Scientist: The target is Prp, a ribosomal processing cysteine protease from Tissierellia, or possibly one domain of it: MIKVKIYKDSYLIKGFTISGHANFKPYGDDIVCAAVSILGYTALKSLMDVCNIDEDQILYKIDEDTGYMDVRLPDILDESLLKDTQIVLNTFLVGIKLLIESYPKYIILKYRGGVSDD

The starting binder is a nanobody, numbered sequentially rather than by an antibody scheme: QVQLVESGGGLVQAGGSLRLSCAASGIKVSTIIMAWYRQDPGKQRALVARISPGLGTKYDDSVKGRFTISRDNAKNTVHLQMNSLKPEDTAVYYCNARDTIAGADYWGQGTQVTVSS

Structure prediction before any mutation:
């Protein structure tokens, strides 16, 4: 089961985490894991390359061995950049929901309020 | 407890090569941003090279094409291969580990690189 957590503050997406394994196919051939992974990397890279946010301002951690990804916007971000980040992060959420429609037993989506998972 | 220990510095003639190593404990080098910085006397540390999990590498313009940062995940070690060294590359080089989620930076004690003309 892949768990995707979306961190929201009011209606603004502040970040996401991806954890766990789909167990759809053997490790290395799991297309559900691959699909979630590319959505996560694309979102993170798009914050940098499409929204032009400096990598040093993005809070992130990745453990490829466990399939873990944690991506968060900084607490202070230029308001001129905020709209673009919401397009990227909402597009990520759309992609996750499309995958859940196709693979409902392998992906769970959770919402969290505030700035911290813990 | 996080520790970073640099090695591989020394004296080399211009045009030569050195390989710096950073052995890490208390963290996985594969999961966080790892970097090499340099420090000139009286100046703040400046980024030389960075390797980010899943996002590749970034280099200062002055070292592009000459230096290569890499990770050995099995040994939990980061390397800086320094080729075509120039006298202006002379500095103390520091290994850095950045956990942006925890808001923590970790630094080694540095290794001296001296390039003679």
């Amino acid at each position: 089961m892949i768990k995707v957590k979306i961190y929201k503050d009011s209606y603004l997406i502040k970040g996401f985490t991806i954890s766990g394994h789909a167990n759809f196919k053997p490790y290395g051939d799991d297309i559900v894991c691959a699909a979630v992974s590319i959505l996560g990397y694309t979102a993170l890279k798009s914050l940098m390359d499409v929204c032009n946010i400096d990598e040093d301002q993005i809070l992130y951690k990745i453990d490829e061995d466990t399939g873990y990804m944690d991506v968060r916007l900084p607490d202070i971000l230029d308001e001129s950049l905020l709209k673009d980040t919401q397009i990227v992060l909402n597009t990520f959420l759309v992609g996750i929901k499309l995958l859940i429609e196709s693979y409902p037993k392998y992906i769970i989506l959770k919402y969290r309020g505030g700035v911290s998972d813990d | 407890q996080v520790q970073l220990v640099e090695s591989g510095g020394g004296l080399v003639q211009a045009g030569g090569s050195l390989r710096l190593s950073c052995a890490a404990s208390g963290i996985k080098v594969s999961t966080i941003i790892m970097a090499w910085y340099r420090q000139d006397p009286g100046k703040q540390r400046a980024l030389v090279a960075r390797i980010s999990p899943g996002l590749g590498t970034k280099y200062d313009d002055s070292v592009k094409g000459r230096f290569t940062i890499s990770r050995d995940n099995a040994k939990n070690t980061v390397h800086l291969q320094m080729n075509s060294l120039k006298p202006e590359d002379t500095a103390v080089y520091y290994c850095n580990a950045r956990d942006t989620i925890a808001g923590a930076d970790y630094w080694g004690q540095g290794t001296q690189v001296t390039v003679s003309s």

Where do they meet?

Colleague: The site spans a target strand, Leu59 to Asp63, nearby Asp70, and helical residues including Leu44, Met48, Glu55 and Asp56. The binder's CDR1 and CDR3 lie against the strand, while CDR2 reaches the helices. Every structure and outcome here comes from computational prediction, with nothing measured in a lab.

Scientist: The binder's Ile32, in CDR1, only grazes the target's Lys61. Is Ile32Val predicted to be bad news for binding?

Colleague: No, the prediction is good news, and this design becomes the baseline, the best so far. Valine is one carbon smaller and also just brushes Lys61, so the contacts don't explain the gain.

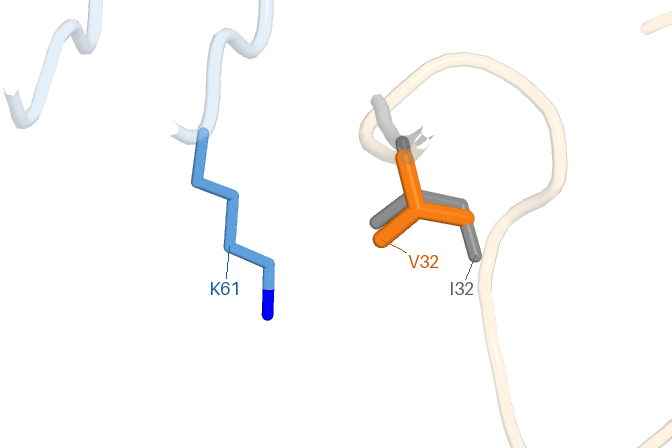
Ile32Val beside the target's Lys61, with the old side chain gray, the new one orange and target residues blue. Throughout, dashed lines are the polar contacts of just the one model drawn; the description keeps to bonds found in a majority of the models.

Scientist: Gly54, in CDR2, lightly touches the target's Tyr41 and Glu64. Could Gly54Tyr give a tighter predicted hold?

Colleague: No, a looser one, so glycine stays. The model cannot place this binder reliably. The loop may need glycine's backbone freedom, or lack room for a ring.

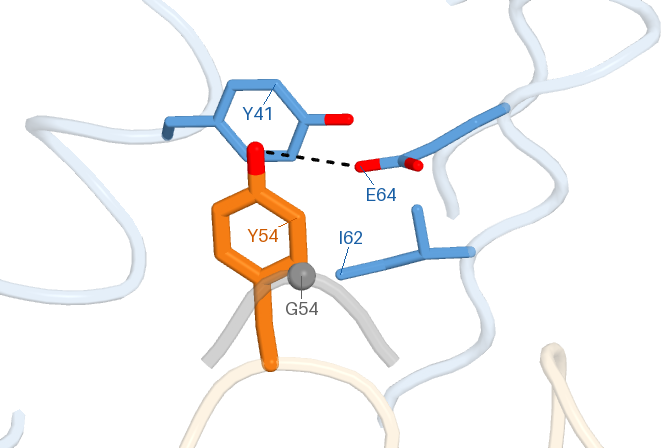
Gly54Tyr with the target's Tyr41, Ile62 and Glu64.

Scientist: Thr31, in CDR1, rests against the target's Lys61, Ile62 and Asp63, with a backbone-to-backbone hydrogen bond to Ile62. Leu55, in CDR2, lies against the target's Leu44, Met48 and Tyr60. What is the expected outcome of Thr31Val+Leu55Gly?

Colleague: Probably much weaker binding, and both changes are dropped. No dependable arrangement emerges. Valine lacks threonine's hydroxyl and glycine gives up a hydrophobic side chain, so either could be responsible.

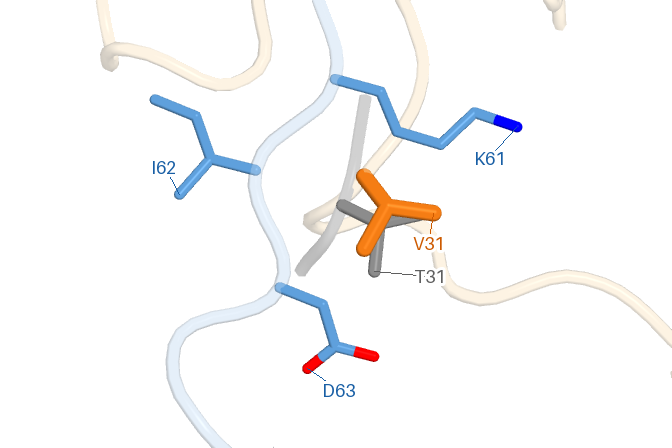
Thr31Val with the target's Lys61, Ile62 and Asp63.

Scientist: Does the model see Leu55Phe, at that same Leu44, Met48 and Tyr60 patch, as bad news?

Colleague: No, it predicts better binding, and Phe55 joins the baseline. The ring keeps those contacts and also reaches the target's Lys45. It probably covers this largely nonpolar patch more fully than leucine does.

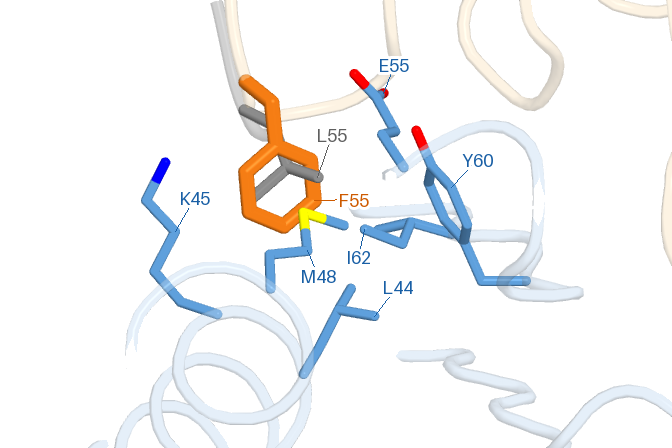
Leu55Phe among the target's Leu44, Lys45, Met48, Glu55, Tyr60 and Ile62.

Scientist: Could Val32Asp+Phe55Trp tighten the modelled hold? Val32 skims the target's Lys61, and Phe55 covers the patch you just described.

Colleague: No, the predicted hold is far looser, and the baseline stands. The binder's position becomes uncertain. Tryptophan may be too bulky, or a charge at 32 may unsettle CDR1, but this design cannot separate the two.

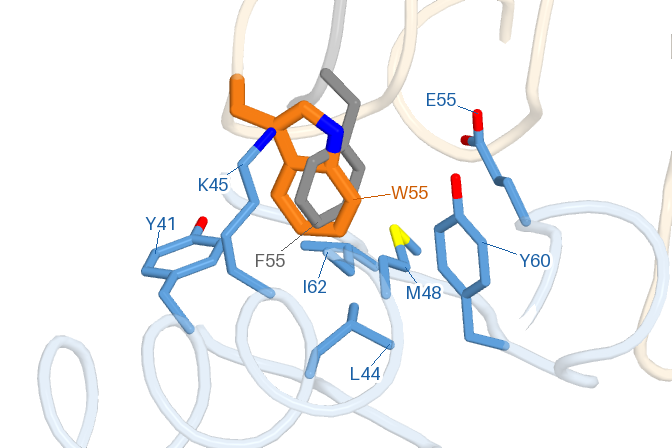
Phe55Trp with the target's Tyr41, Leu44, Lys45, Met48, Glu55, Tyr60 and Ile62.

Scientist: Ser52, in CDR2, hydrogen-bonds to the target's Glu55. What should we expect from Ser52Gly?

Colleague: Probably diminished binding, so serine stays. Glycine makes no lasting contact with the target. Losing the hydroxyl that partners Glu55 is the likely cost.

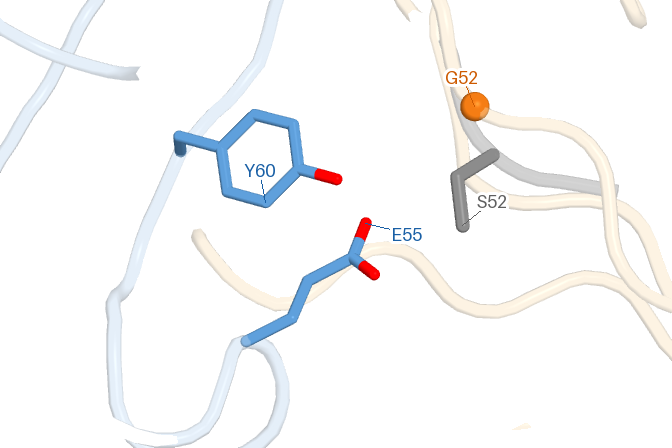
Ser52Gly near the target's Glu55 and Tyr60.

Scientist: Thr100, in CDR3, sits against the target's Leu59 and hydrogen-bonds to the backbone of its Tyr60. Is Thr100Ser bad news in the prediction?

Colleague: No, good news: predicted binding improves, and Ser100 enters the baseline. Serine keeps both interactions, so the contacts offer no clear explanation. Perhaps the hydroxyl fits against the strand more easily without threonine's methyl group.

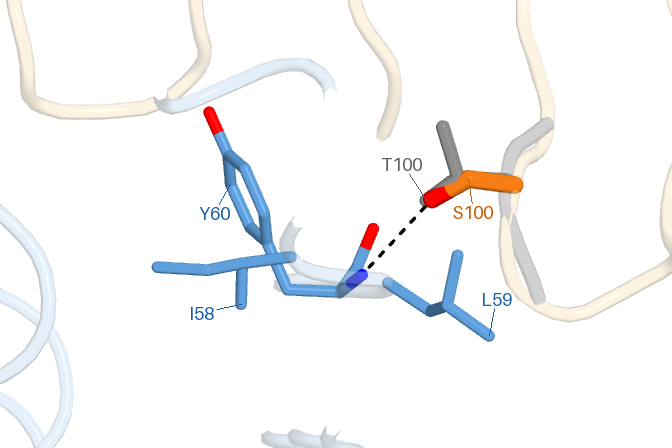
Thr100Ser with the target's Ile58, Leu59 and Tyr60.

Scientist: Asp105, in CDR3, has no consistent contact with the target. Might Asp105Glu firm up the computed hold?

Colleague: No, the predicted hold stays similar, and the change is not kept. Glutamate carries the same charge and doesn't engage the target either, which probably explains the indifference.

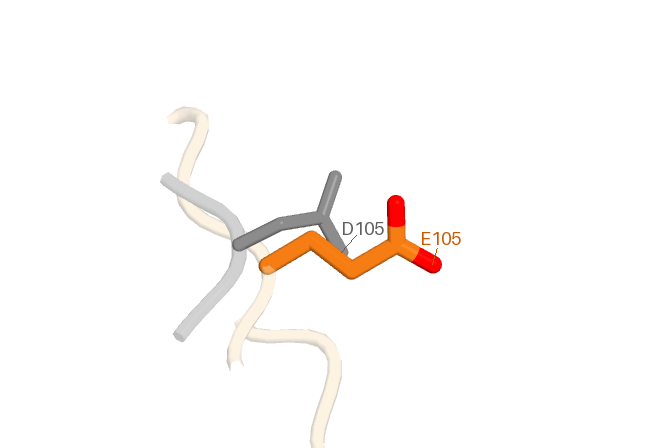
Asp105Glu, with no target residue close enough to show.

Scientist: Pro53, in CDR2, leans on the target's Tyr60, while Ser100 touches Leu59 and bonds to the Tyr60 backbone. What is the forecast for Pro53Gln+Ser100Gly?

Colleague: Probably greatly diminished binding, so neither is adopted. Gln53 still touches Tyr60 and adds a hydrogen bond to it, but Gly100 only brushes Leu59 and Tyr60. The binder's Thr31 also loses its backbone bond to the target's Ile62. Two more flexible loops may sit less well along the strand.

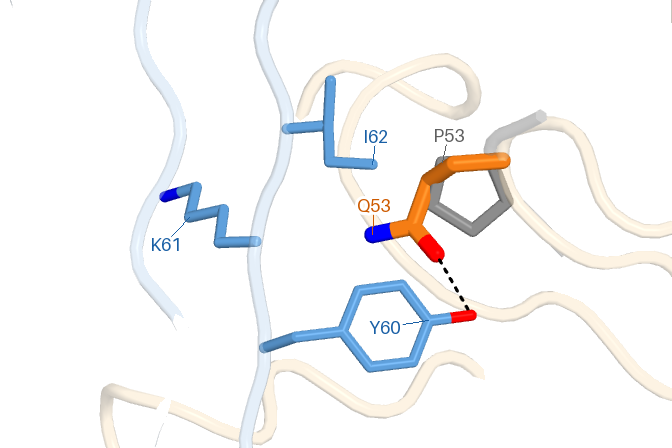
Pro53Gln with the target's Tyr60, Lys61 and Ile62.

Scientist: Is Ser100Gly alone, at that Leu59 and Tyr60 contact, expected to hurt?

Colleague: Yes, predicted binding falls, and Ser100 stays. Glycine loses the hydrogen bond and hardly reaches Leu59, while the binder's Asp99 and Ile101 stop packing against the target's Lys61. A small hydroxyl side chain seems to steady this stretch of CDR3. The drop is smaller than for the pair, suggesting that Pro53Gln added harm there.

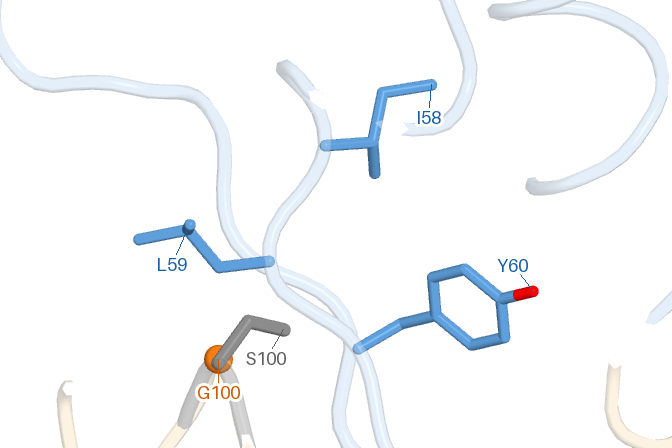
Ser100Gly with the target's Ile58, Leu59 and Tyr60.

Scientist: Next to Ser100 and its strand contacts, Ile101 lies across the target's Leu59, Tyr60, Lys61 and Asp70. Could Ser100Thr+Ile101Val give a tighter grip in the model?

Colleague: No, a much looser predicted grip, and the baseline is unchanged. No trustworthy placement is found. Earlier designs docked with Thr100, so shortening Ile101 is a suspect, though that change is not seen alone.

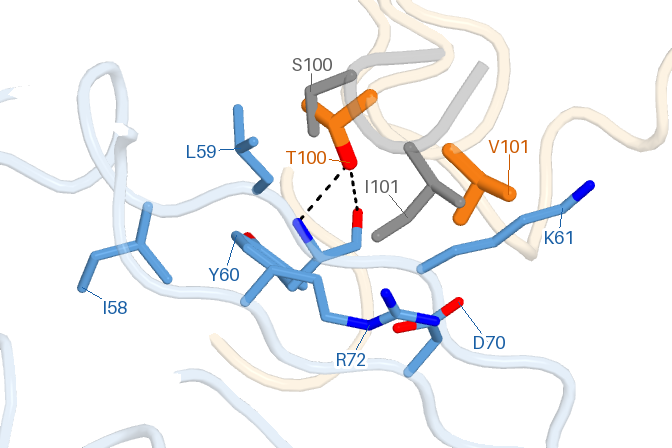
Ser100Thr+Ile101Val with the target's Ile58, Leu59, Tyr60, Lys61, Asp70 and Arg72.

Scientist: What is the expected outcome of Thr31Arg, where threonine lies along the target's Lys61 to Asp63 and bonds to the Ile62 backbone?

Colleague: Probably a large loss of binding, so Thr31 remains. The model settles on no convincing complex. Although arginine could in principle pair with Asp63, its length and the nearby positive Lys61 may prevent the backbones from meeting.

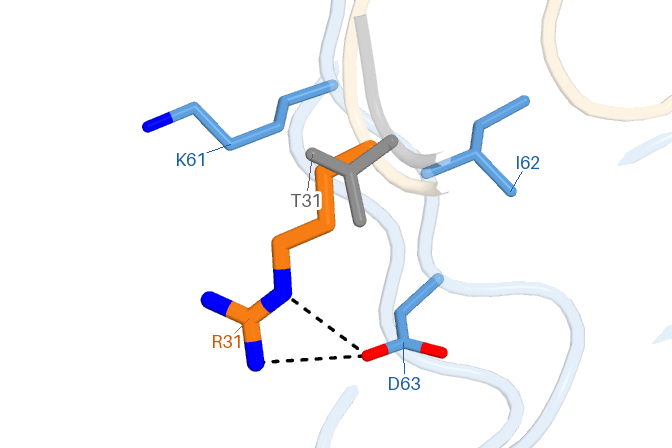
Thr31Arg with the target's Lys61, Ile62 and Asp63.

Scientist: Val32 now rests on the target's Lys61, and Ile101 touches Leu59, Tyr60, Lys61 and Asp70. Is Val32Glu+Ile101Asp predicted to be bad news?

Colleague: Yes, very bad news for predicted binding, and both are discarded. The docking is too uncertain to read. Either acid might have paired with Lys61, but both replace nonpolar packing, and Asp101 could repel the target's Asp70. Their separate effects are unknown.

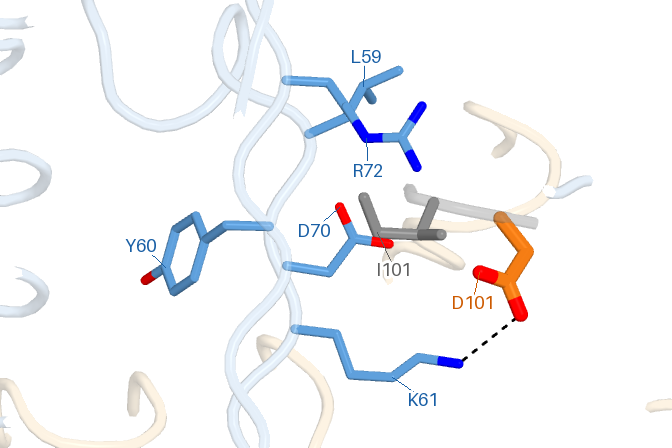
Ile101Asp with the target's Leu59, Tyr60, Lys61, Asp70 and Arg72.

Scientist: Could Pro53Lys, replacing the proline against the target's Tyr60, strengthen the predicted hold?

Colleague: No, the modelled hold is far weaker, so proline stays. Lysine touches the target's Ile62 and Glu64, forming a salt bridge with the latter. The binder's Ser52 gains a hydrogen bond to Tyr60, and its Phe55 meets the target's Glu55. But Thr31 loses its backbone bond to Ile62, as in the Gln53 design. Proline probably maintains a fit that matters more than the added contacts.

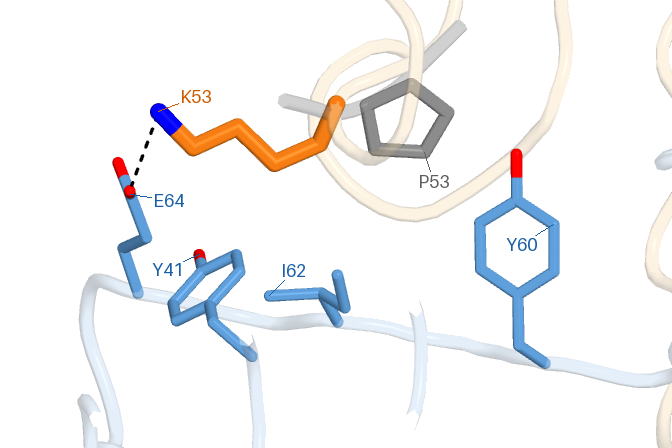
Pro53Lys with the target's Tyr41, Tyr60, Ile62 and Glu64.

Scientist: What binding do you expect from Ser52Glu, at the serine that bonds to the target's Glu55?

Colleague: Probably sharply reduced binding, and the change is rejected. The model has no firm position for the binder. A longer, negative side chain would face another negative charge. Together with the glycine result, this suggests the position needs a small hydrogen-bond donor.

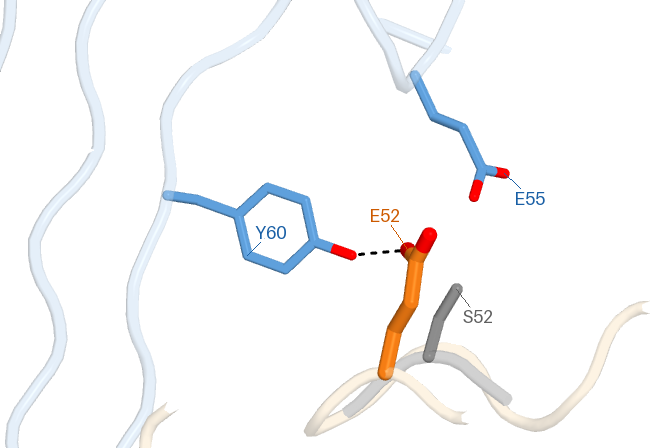
Ser52Glu near the target's Glu55 and Tyr60.

Scientist: Neither Val29 in CDR1 nor Thr57 in CDR2 touches the target consistently. Is Val29Ser+Thr57Ala expected to harm binding?

Colleague: No, it is predicted to help, and both changes enter the baseline. Neither new residue makes a lasting contact, so any benefit is presumably indirect, perhaps through loop shape. Neither can be credited individually.

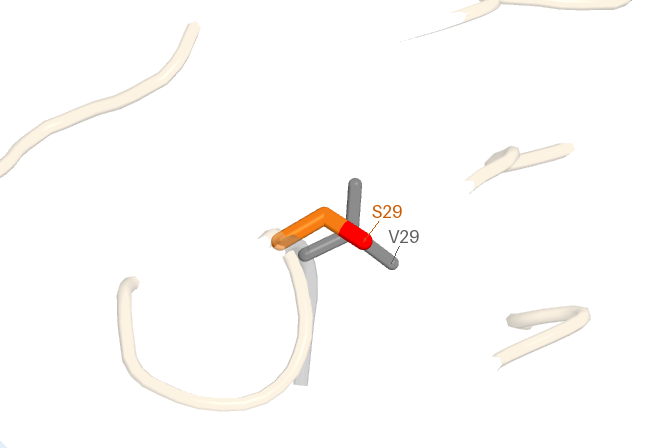
Val29Ser, with no target residue close enough to show.

Scientist: On this baseline, could Asp105Glu tighten the computed hold? The aspartate still stays clear of the target.

Colleague: No, the predicted hold is about the same, and Asp105 stays. Glutamate again finds no stable partner. The binder's Val32 stops packing against the target's Lys61, with no evident cost.

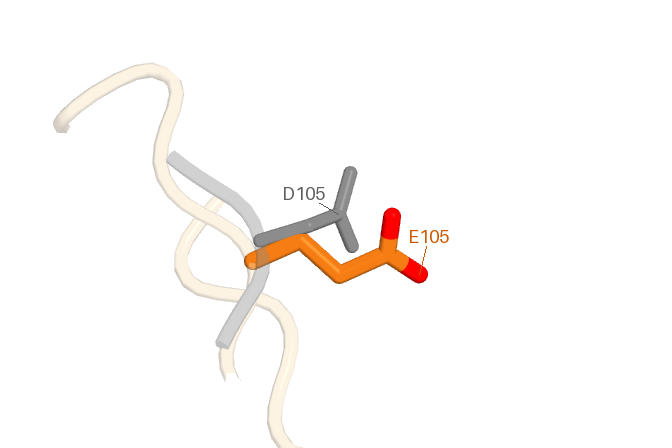
Asp105Glu, with no target residue near enough to be drawn.

Scientist: Which design is best overall?

Colleague: The one carrying Val29Ser+Ile32Val+Leu55Phe+Thr57Ala+Thr100Ser: QVQLVESGGGLVQAGGSLRLSCAASGIKSSTVIMAWYRQDPGKQRALVARISPGFGAKYDDSVKGRFTISRDNAKNTVHLQMNSLKPEDTAVYYCNARDSIAGADYWGQGTQVTVSS

Its predicted binding is far better than that of the starting design, though confidence in the modelled interface is only moderate.

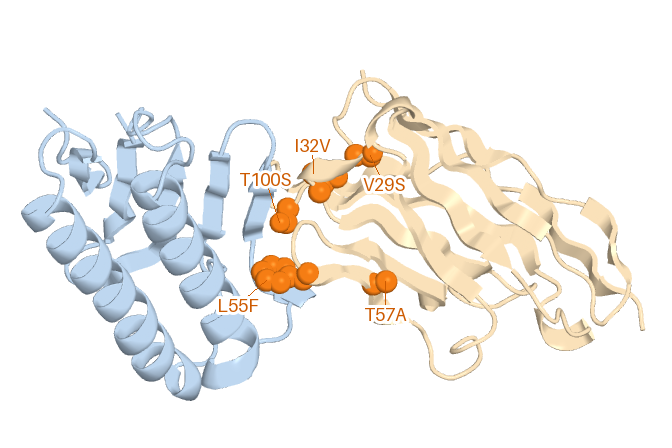
The whole final complex, with the target pale blue, the binder pale orange and side chains that differ from the start as orange spheres.

Scientist: So what does this target want from a binder?

Colleague: The predictions favor a close fit along the target's strand. The binder's Thr31 pairs with the Ile62 backbone, Ser100 offers a small hydroxyl to the Tyr60 backbone, and Ile101 lays a hydrophobic side chain over Leu59 and Tyr60. At binder position 55 they favor phenylalanine, covering the target's Tyr41, Leu44, Lys45, Met48 and Tyr60. Nearby, they favor keeping Ser52 for its bond to the target's Glu55, followed by rigid Pro53 and tiny Gly54.

Salt bridges surround this core, though no change probes them directly. The binder's Lys28 pairs with Asp63 and Asp65, Arg50 with Glu55 and Asp56, Arg98 with Asp56, and Asp99 with Lys61. Modest trimming at the margins, as with Val32 and the Ser29 and Ala57 pair, is also favored.

The predictions argue against long charged side chains at binder positions 31, 52 and 53, a large ring at 54, and glycine at 52 or 100. With less certainty, since these come only in pairs, they discourage acids at 32 and 101, valine at 31 or 101, and glycine or tryptophan at 55. They favor preserving the fit against the strand over gaining a new salt bridge at its expense.